# Substitutions in a minibinder against a tail fiber protein

The target is a tail fiber protein, or possibly one domain of it, and the binder is an 80-residue miniprotein.

Target sequence: MKDTLKLKGRVNLKLIGPDGAVKDERDVDNLVVTAGLNHIASRIKDATATAMTHYAVGSGSTAAAAGDTDLGSILGSRVSLTSTTVTNNEVAYVADFGAGVSTGAITEAGVFNASTSGTMMARVVFSTINKAAADTLQITHTITISAS

Starting binder: MLYKGKYKDRTVEIYDPKDPSRIPYKVDGKKFVARNIPIPKSLTLTDKSYDYEDFYSLEFKGKDKDGNSFIVSLSVPKKQ

The site is a threonine-rich stretch of beta strands, including target T82 to T87, V94, D96, Q138 and T140, flanked by loops carrying T50, S80 and S115. The starting binder pairs its backbone with one strand through I71, S73 and S75, while residues 35–36 and 52–55 make further contacts.

All structures and binding outcomes here are computed; nothing is measured experimentally. Each mutant is compared with the parent, the best design so far.

1. The binder with R35->S + Y52->I + F55->W + L74->E is predicted to underperform the parent by a wide margin. No reliable complex emerges. In the parent, R35 forms a salt bridge with target D96 and packs against V94 and Q138, a reach serine lacks. Binder Y52 and F55 both rest on target T53, while L74 only grazes the target. Any of the four changes could be responsible.

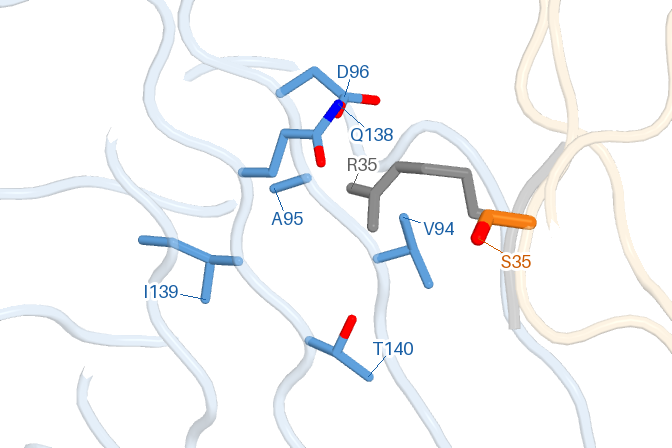
R35->S overlaid on the parent's pose near target V94, D96 and Q138, with the old side chain gray, the new one orange and target residues blue. The close-ups each come from a single predicted structure, whose polar contacts are dashed; a bond that most other predictions lack is treated as absent in the text.

2. Binder with I37->P + I71->K: a much weaker predicted hit than the parent, with no dependable placement. Binder I37 brushes target T85, and I71 pairs through its backbone with V86. Proline may distort the loop, and lysine favors a strand less than isoleucine does. The parent stays.

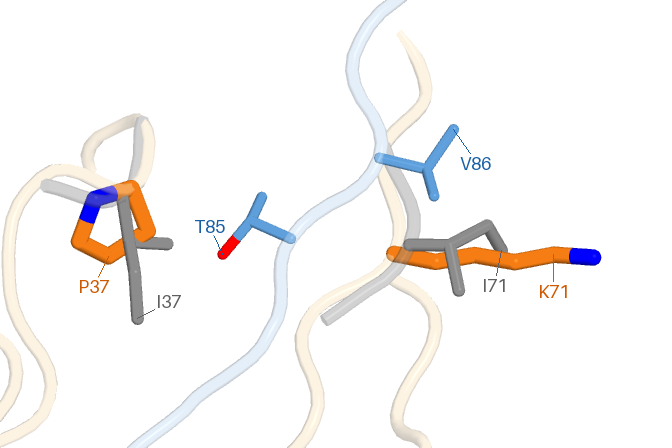
I71->K and I37->P overlaid on the parent's pose beside target T85 and V86.

3. If D9->G + A34->I + V72->M + S73->N goes ahead, the parent is expected to be outperformed. Binder I34 now touches target S83 lightly, and F70 gains packing against T87. N73 keeps the backbone hydrogen bond to target T84, M72 only skims T84 and T85 where valine packed on T85, and position 9 stays away from the interface. The added nonpolar contact may help, though no substitution is isolated. All four carry forward.

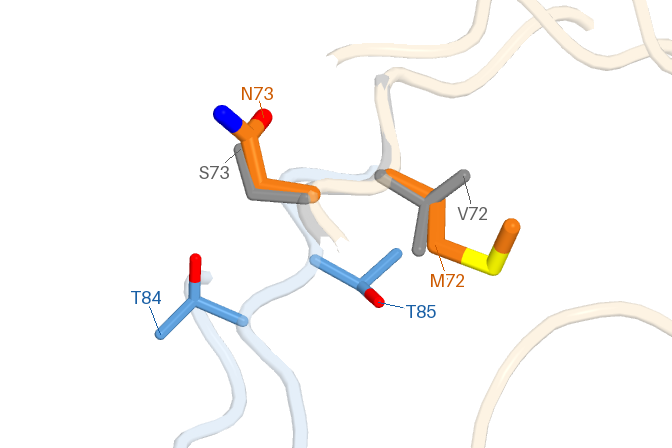
S73->N and V72->M beside target T84 and T85.

4. P38->I + F55->L + I71->Q + S75->A is evaluated for binding, and the predicted call is strongly unfavorable. The binding mode becomes uncertain. In the parent, P38 lies against target T87, F55 covers T53 and S80, and I71 pairs with V86. Binder S75 hydrogen-bonds to the backbone of target L81 and T82; alanine has no hydroxyl to contribute there, one of several possible costs.

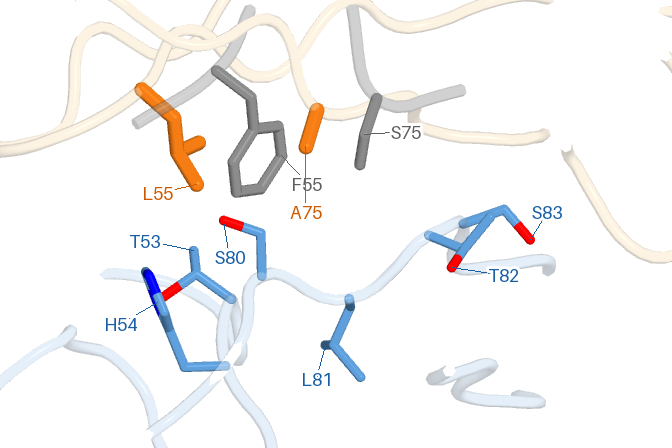
F55->L and S75->A near target T53, S80, L81 and T82.

5. Summary for I37->V + F55->L: a predicted setback. Binder V37 only grazes target S83, T85 and V94, where isoleucine packed against T85. L55 scarcely reaches T53 and S80. Nearby, binder E53 loses its hydrogen bond to the backbone of target S115, and D54 loses its bond to S80. The phenyl ring may hold this polar loop in position, although both side chains shrink at once.

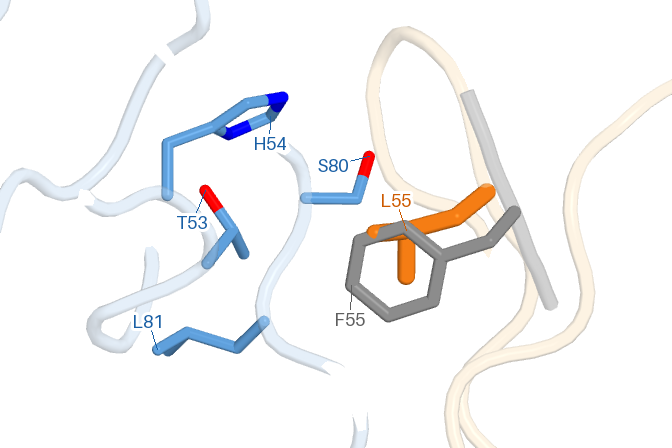
F55->L near target T53, H54, S80 and L81.

6. The binder with R35->T + I37->R is modelled to fall far short of the parent, and it has no convincing pose. Threonine is too short to reproduce R35's hydrogen bonds to the backbone of target A95 and I139, and it cannot form the D96 salt bridge. Arginine at 37 puts a long, charged group where isoleucine meets target T85. Moving the charge two positions along does not appear to compensate.

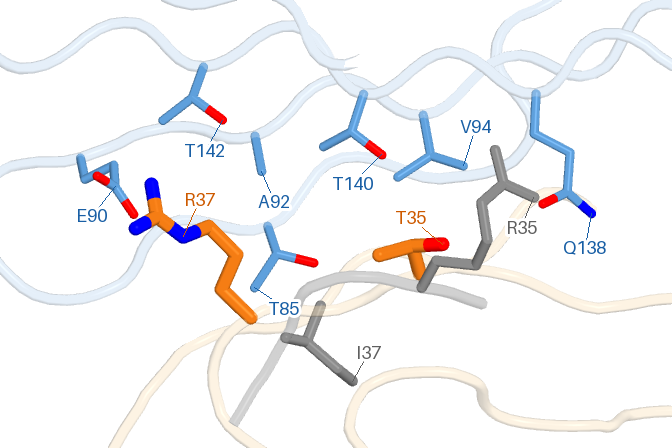
R35->T and I37->R overlaid on the parent's pose near target T85, V94, Q138 and T140.

7. Binder with Y52->E + F70->V: a far weaker hit than the parent in the prediction. Its position on the target is unresolved. Two aromatic rings go together, Y52 from target T50 and T53, and F70 from T87. Threonine methyl groups offer nonpolar surface that a ring plausibly covers better than a carboxylate or a small valine.

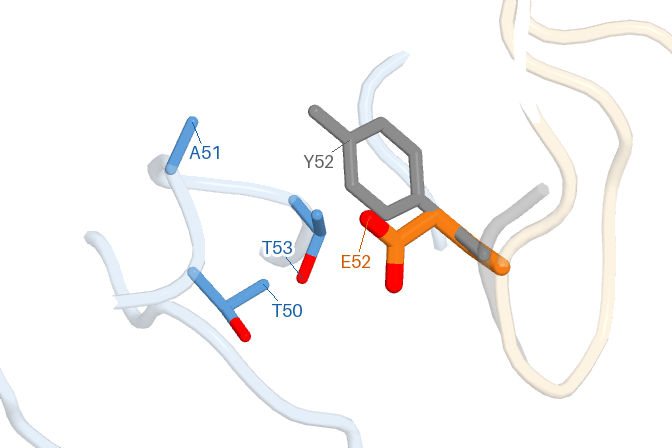
Y52->E near target T50, A51 and T53.

8. If E53->L + S75->G goes ahead, the parent is predicted to remain much the better binder. No trustworthy complex forms. Binder E53 hydrogen-bonds to target S115, including its backbone, which leucine's side chain cannot do. Glycine removes the S75 hydroxyl beside target L81 and T82 and may loosen the strand.

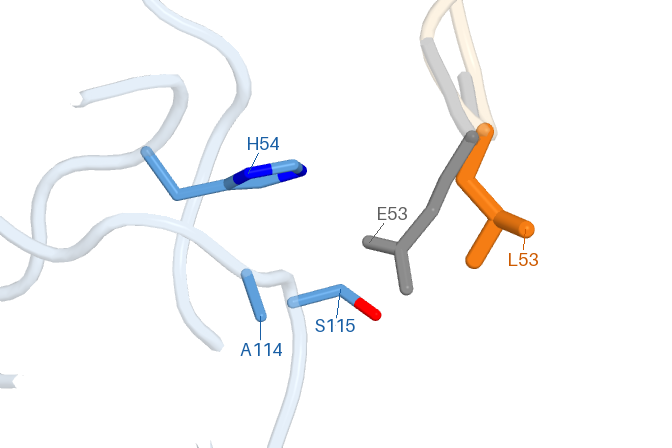
E53->L overlaid on the parent's pose near target H54, A114 and S115.

9. T44->K + M72->L is evaluated, and the computed call is strongly unfavorable, with no settled pose. Binder T44 has no steady target contact, and M72 touches T84 and T85 only lightly. These contacts do not explain so large a drop.

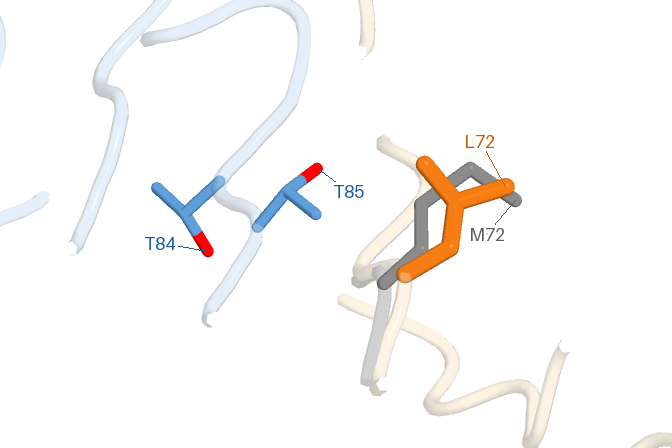
M72->L overlaid on the parent's pose beside target T84 and T85.

10. Summary for I71->T + S75->L: a large predicted setback. The binder cannot be placed reliably. Both positions pair with the target strand, 71 with V86 and 75 with T82. Threonine generally suits strands, so suspicion falls more on leucine, which adds bulk and removes a hydroxyl beside the target backbone. The pair leaves this unproven.

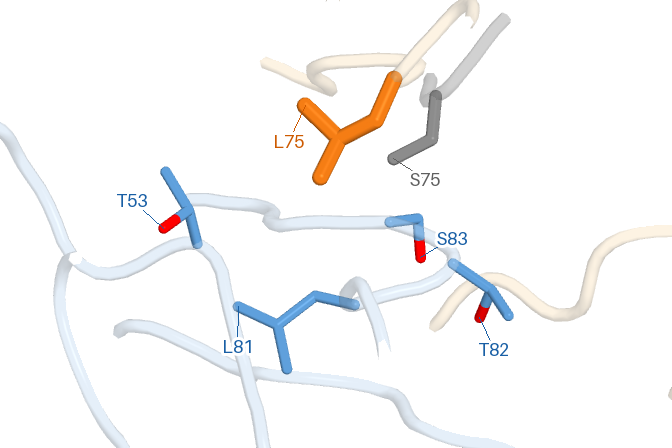
S75->L near target T53, L81, T82 and S83.

11. The binder with P24->I + F32->Y is predicted to outbind the parent by a wide margin. Y32 packs against target T82, where phenylalanine made no steady contact. Binder I34 settles onto S83, and R35 gives up its D96 salt bridge while gaining packing on K14 and a hydrogen bond to Q138. I24 does not touch the target, but replacing proline may regularize its strand. Either substitution could drive the shift, and both enter the parent.

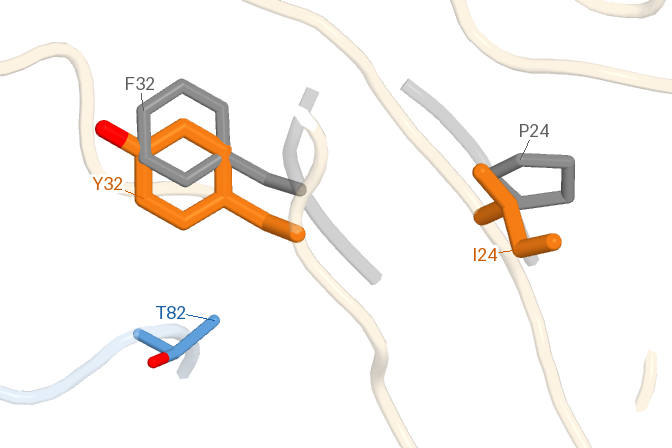
F32->Y and P24->I with target T82.

12. Binder with P38->V + F55->L: a much weaker predicted hit than the parent, lacking a credible pose. Valine replaces the rigid proline against target T87, and leucine again replaces the ring over T53 and S80. The drop exceeds that of mutant 5, so P38 may matter too, though the parents differ.

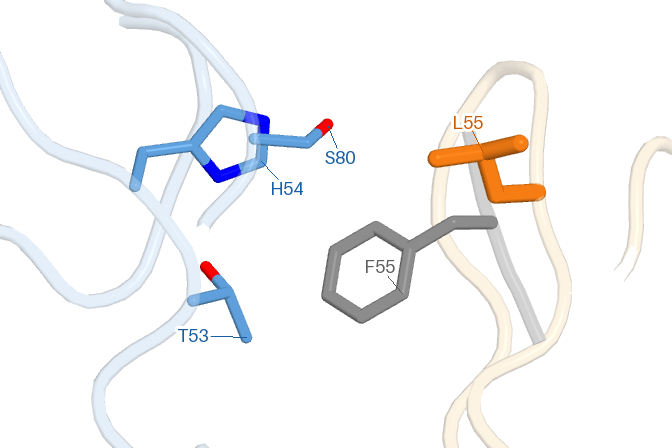
F55->L near target T53, H54 and S80.

13. If Y25->P + Y52->H goes ahead, the parent is expected to stay far ahead. The modelled complex is unreliable. Binder Y25 packs on target T82 and hydrogen-bonds to its backbone; proline removes that side chain and may disrupt the binder's own strand. Histidine offers target T50 and T53 a smaller, more polar ring than Y52.

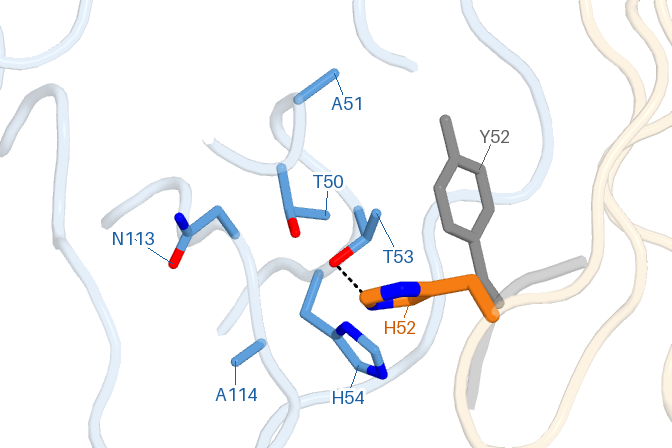
Y52->H near target T50, A51, T53 and H54.

14. I37->V + K61->L is evaluated, and the predicted call is favorable. Binder V37 packs against target T85 as isoleucine did, and position 61 has no steady contact before or after. The contacts do not account for the gain. Valine's acceptability here points toward F55->L as the liability in mutant 5, albeit in another background. Both substitutions are kept.

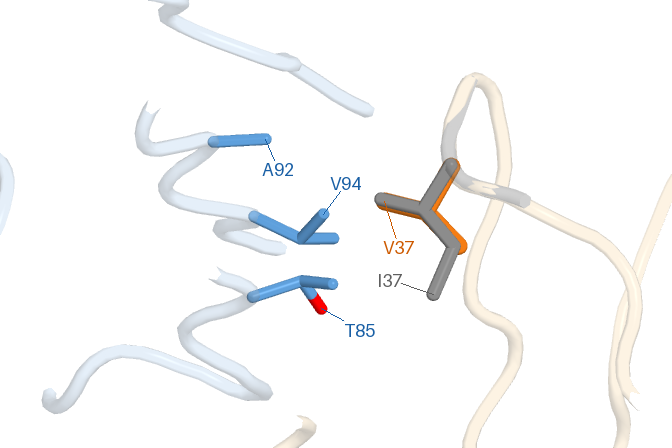
I37->V near target T85, A92 and V94.

15. Summary for R35->L + N36->K + Y52->H + N73->G: a large predicted setback. L35 retains packing on target Q138 and a backbone bond to T140, but loses the K14 contact and the Q138 hydrogen bond. K36 still packs on N12 and T140, without asparagine's hydrogen bond to T140. H52 reaches T53 but not T50, and binder V33 loses its backbone bond to Q138. G73 preserves the pairing with target T84. The accumulated losses probably outweigh the contacts that survive.

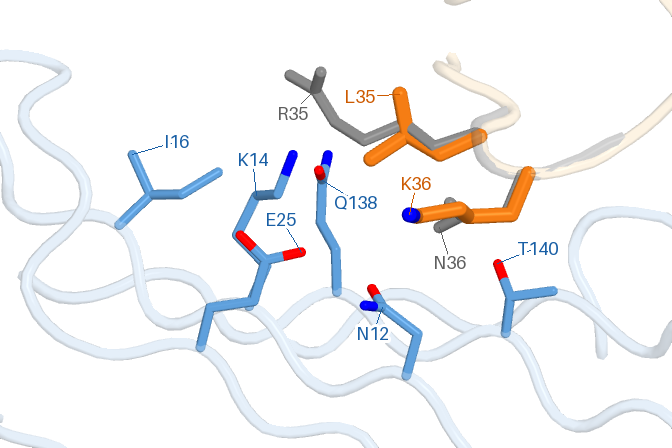
R35->L and N36->K near target N12, K14, Q138 and T140.

16. The binder with Y25->E + I71->V is predicted to roughly match the parent. V71 keeps the backbone pairing with target V86, while E25 loses tyrosine's hydrogen bond and only brushes T82. Binder I34 gains packing on T82, V33 trades its Q138 hydrogen bond for packing, and R35 bonds to N12 while losing packing on Q138. N36 loses its T140 hydrogen bond. Gains and losses seem to balance, and the parent stays.

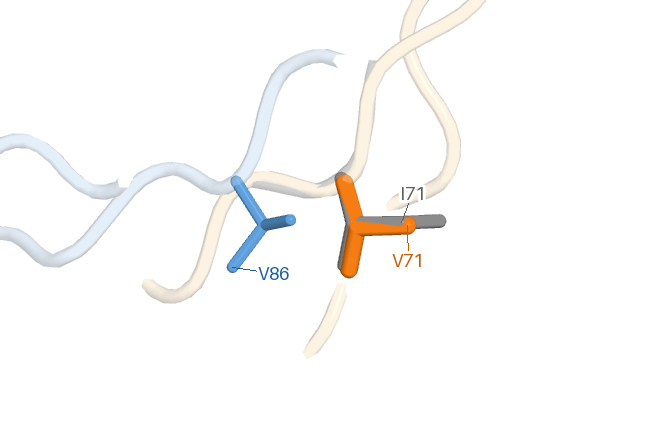
I71->V beside target V86.

The best design overall is mutant 14, carrying D9->G + P24->I + F32->Y + A34->I + I37->V + K61->L + V72->M + S73->N. It is predicted to bind far better than the start, with a confidently modelled interface.

Final binder: MLYKGKYKGRTVEIYDPKDPSRIIYKVDGKKYVIRNVPIPKSLTLTDKSYDYEDFYSLEFLGKDKDGNSFIMNLSVPKKQ

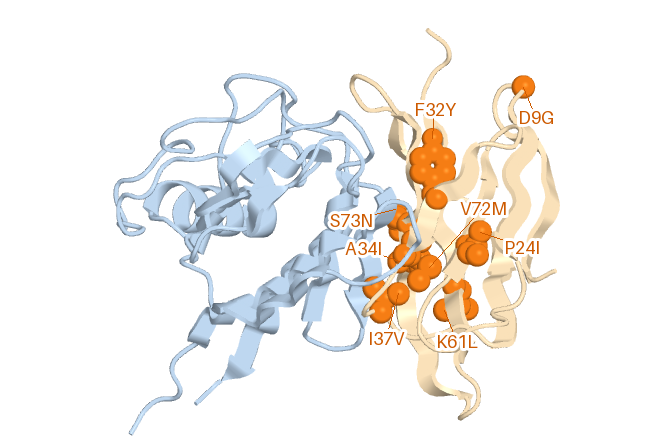
The final complex, with the target pale blue, the binder pale orange and side chains that differ from the start as orange spheres.

The predictions favor a binder that pairs with target T82, T84 and V86 through positions 75, 73 and 71. Position 73 accepts serine or asparagine, and 71 accepts isoleucine or valine, both strand-forming residues. Small, polar serine is favored at 75.

Around this pairing, the favored design covers the target's threonines with rings and nonpolar groups: Y52 and F55 on T53, Y32 on T82, V37 and M72 on T85, and P38 and F70 on T87, with I34 on neighboring S83. Binder Y25 appears more replaceable. At the edges, the models favor hydrogen-bonding side chains: R35 toward target Q138, N36 toward T140, E53 toward S115, and D54 toward H54 and S80. The D96 salt bridge appears dispensable.

The predictions argue against replacing R35, Y52, F55 or S75, and against introducing proline at 25 or 37. Because every substitution is tested alongside others, these preferences remain inferences.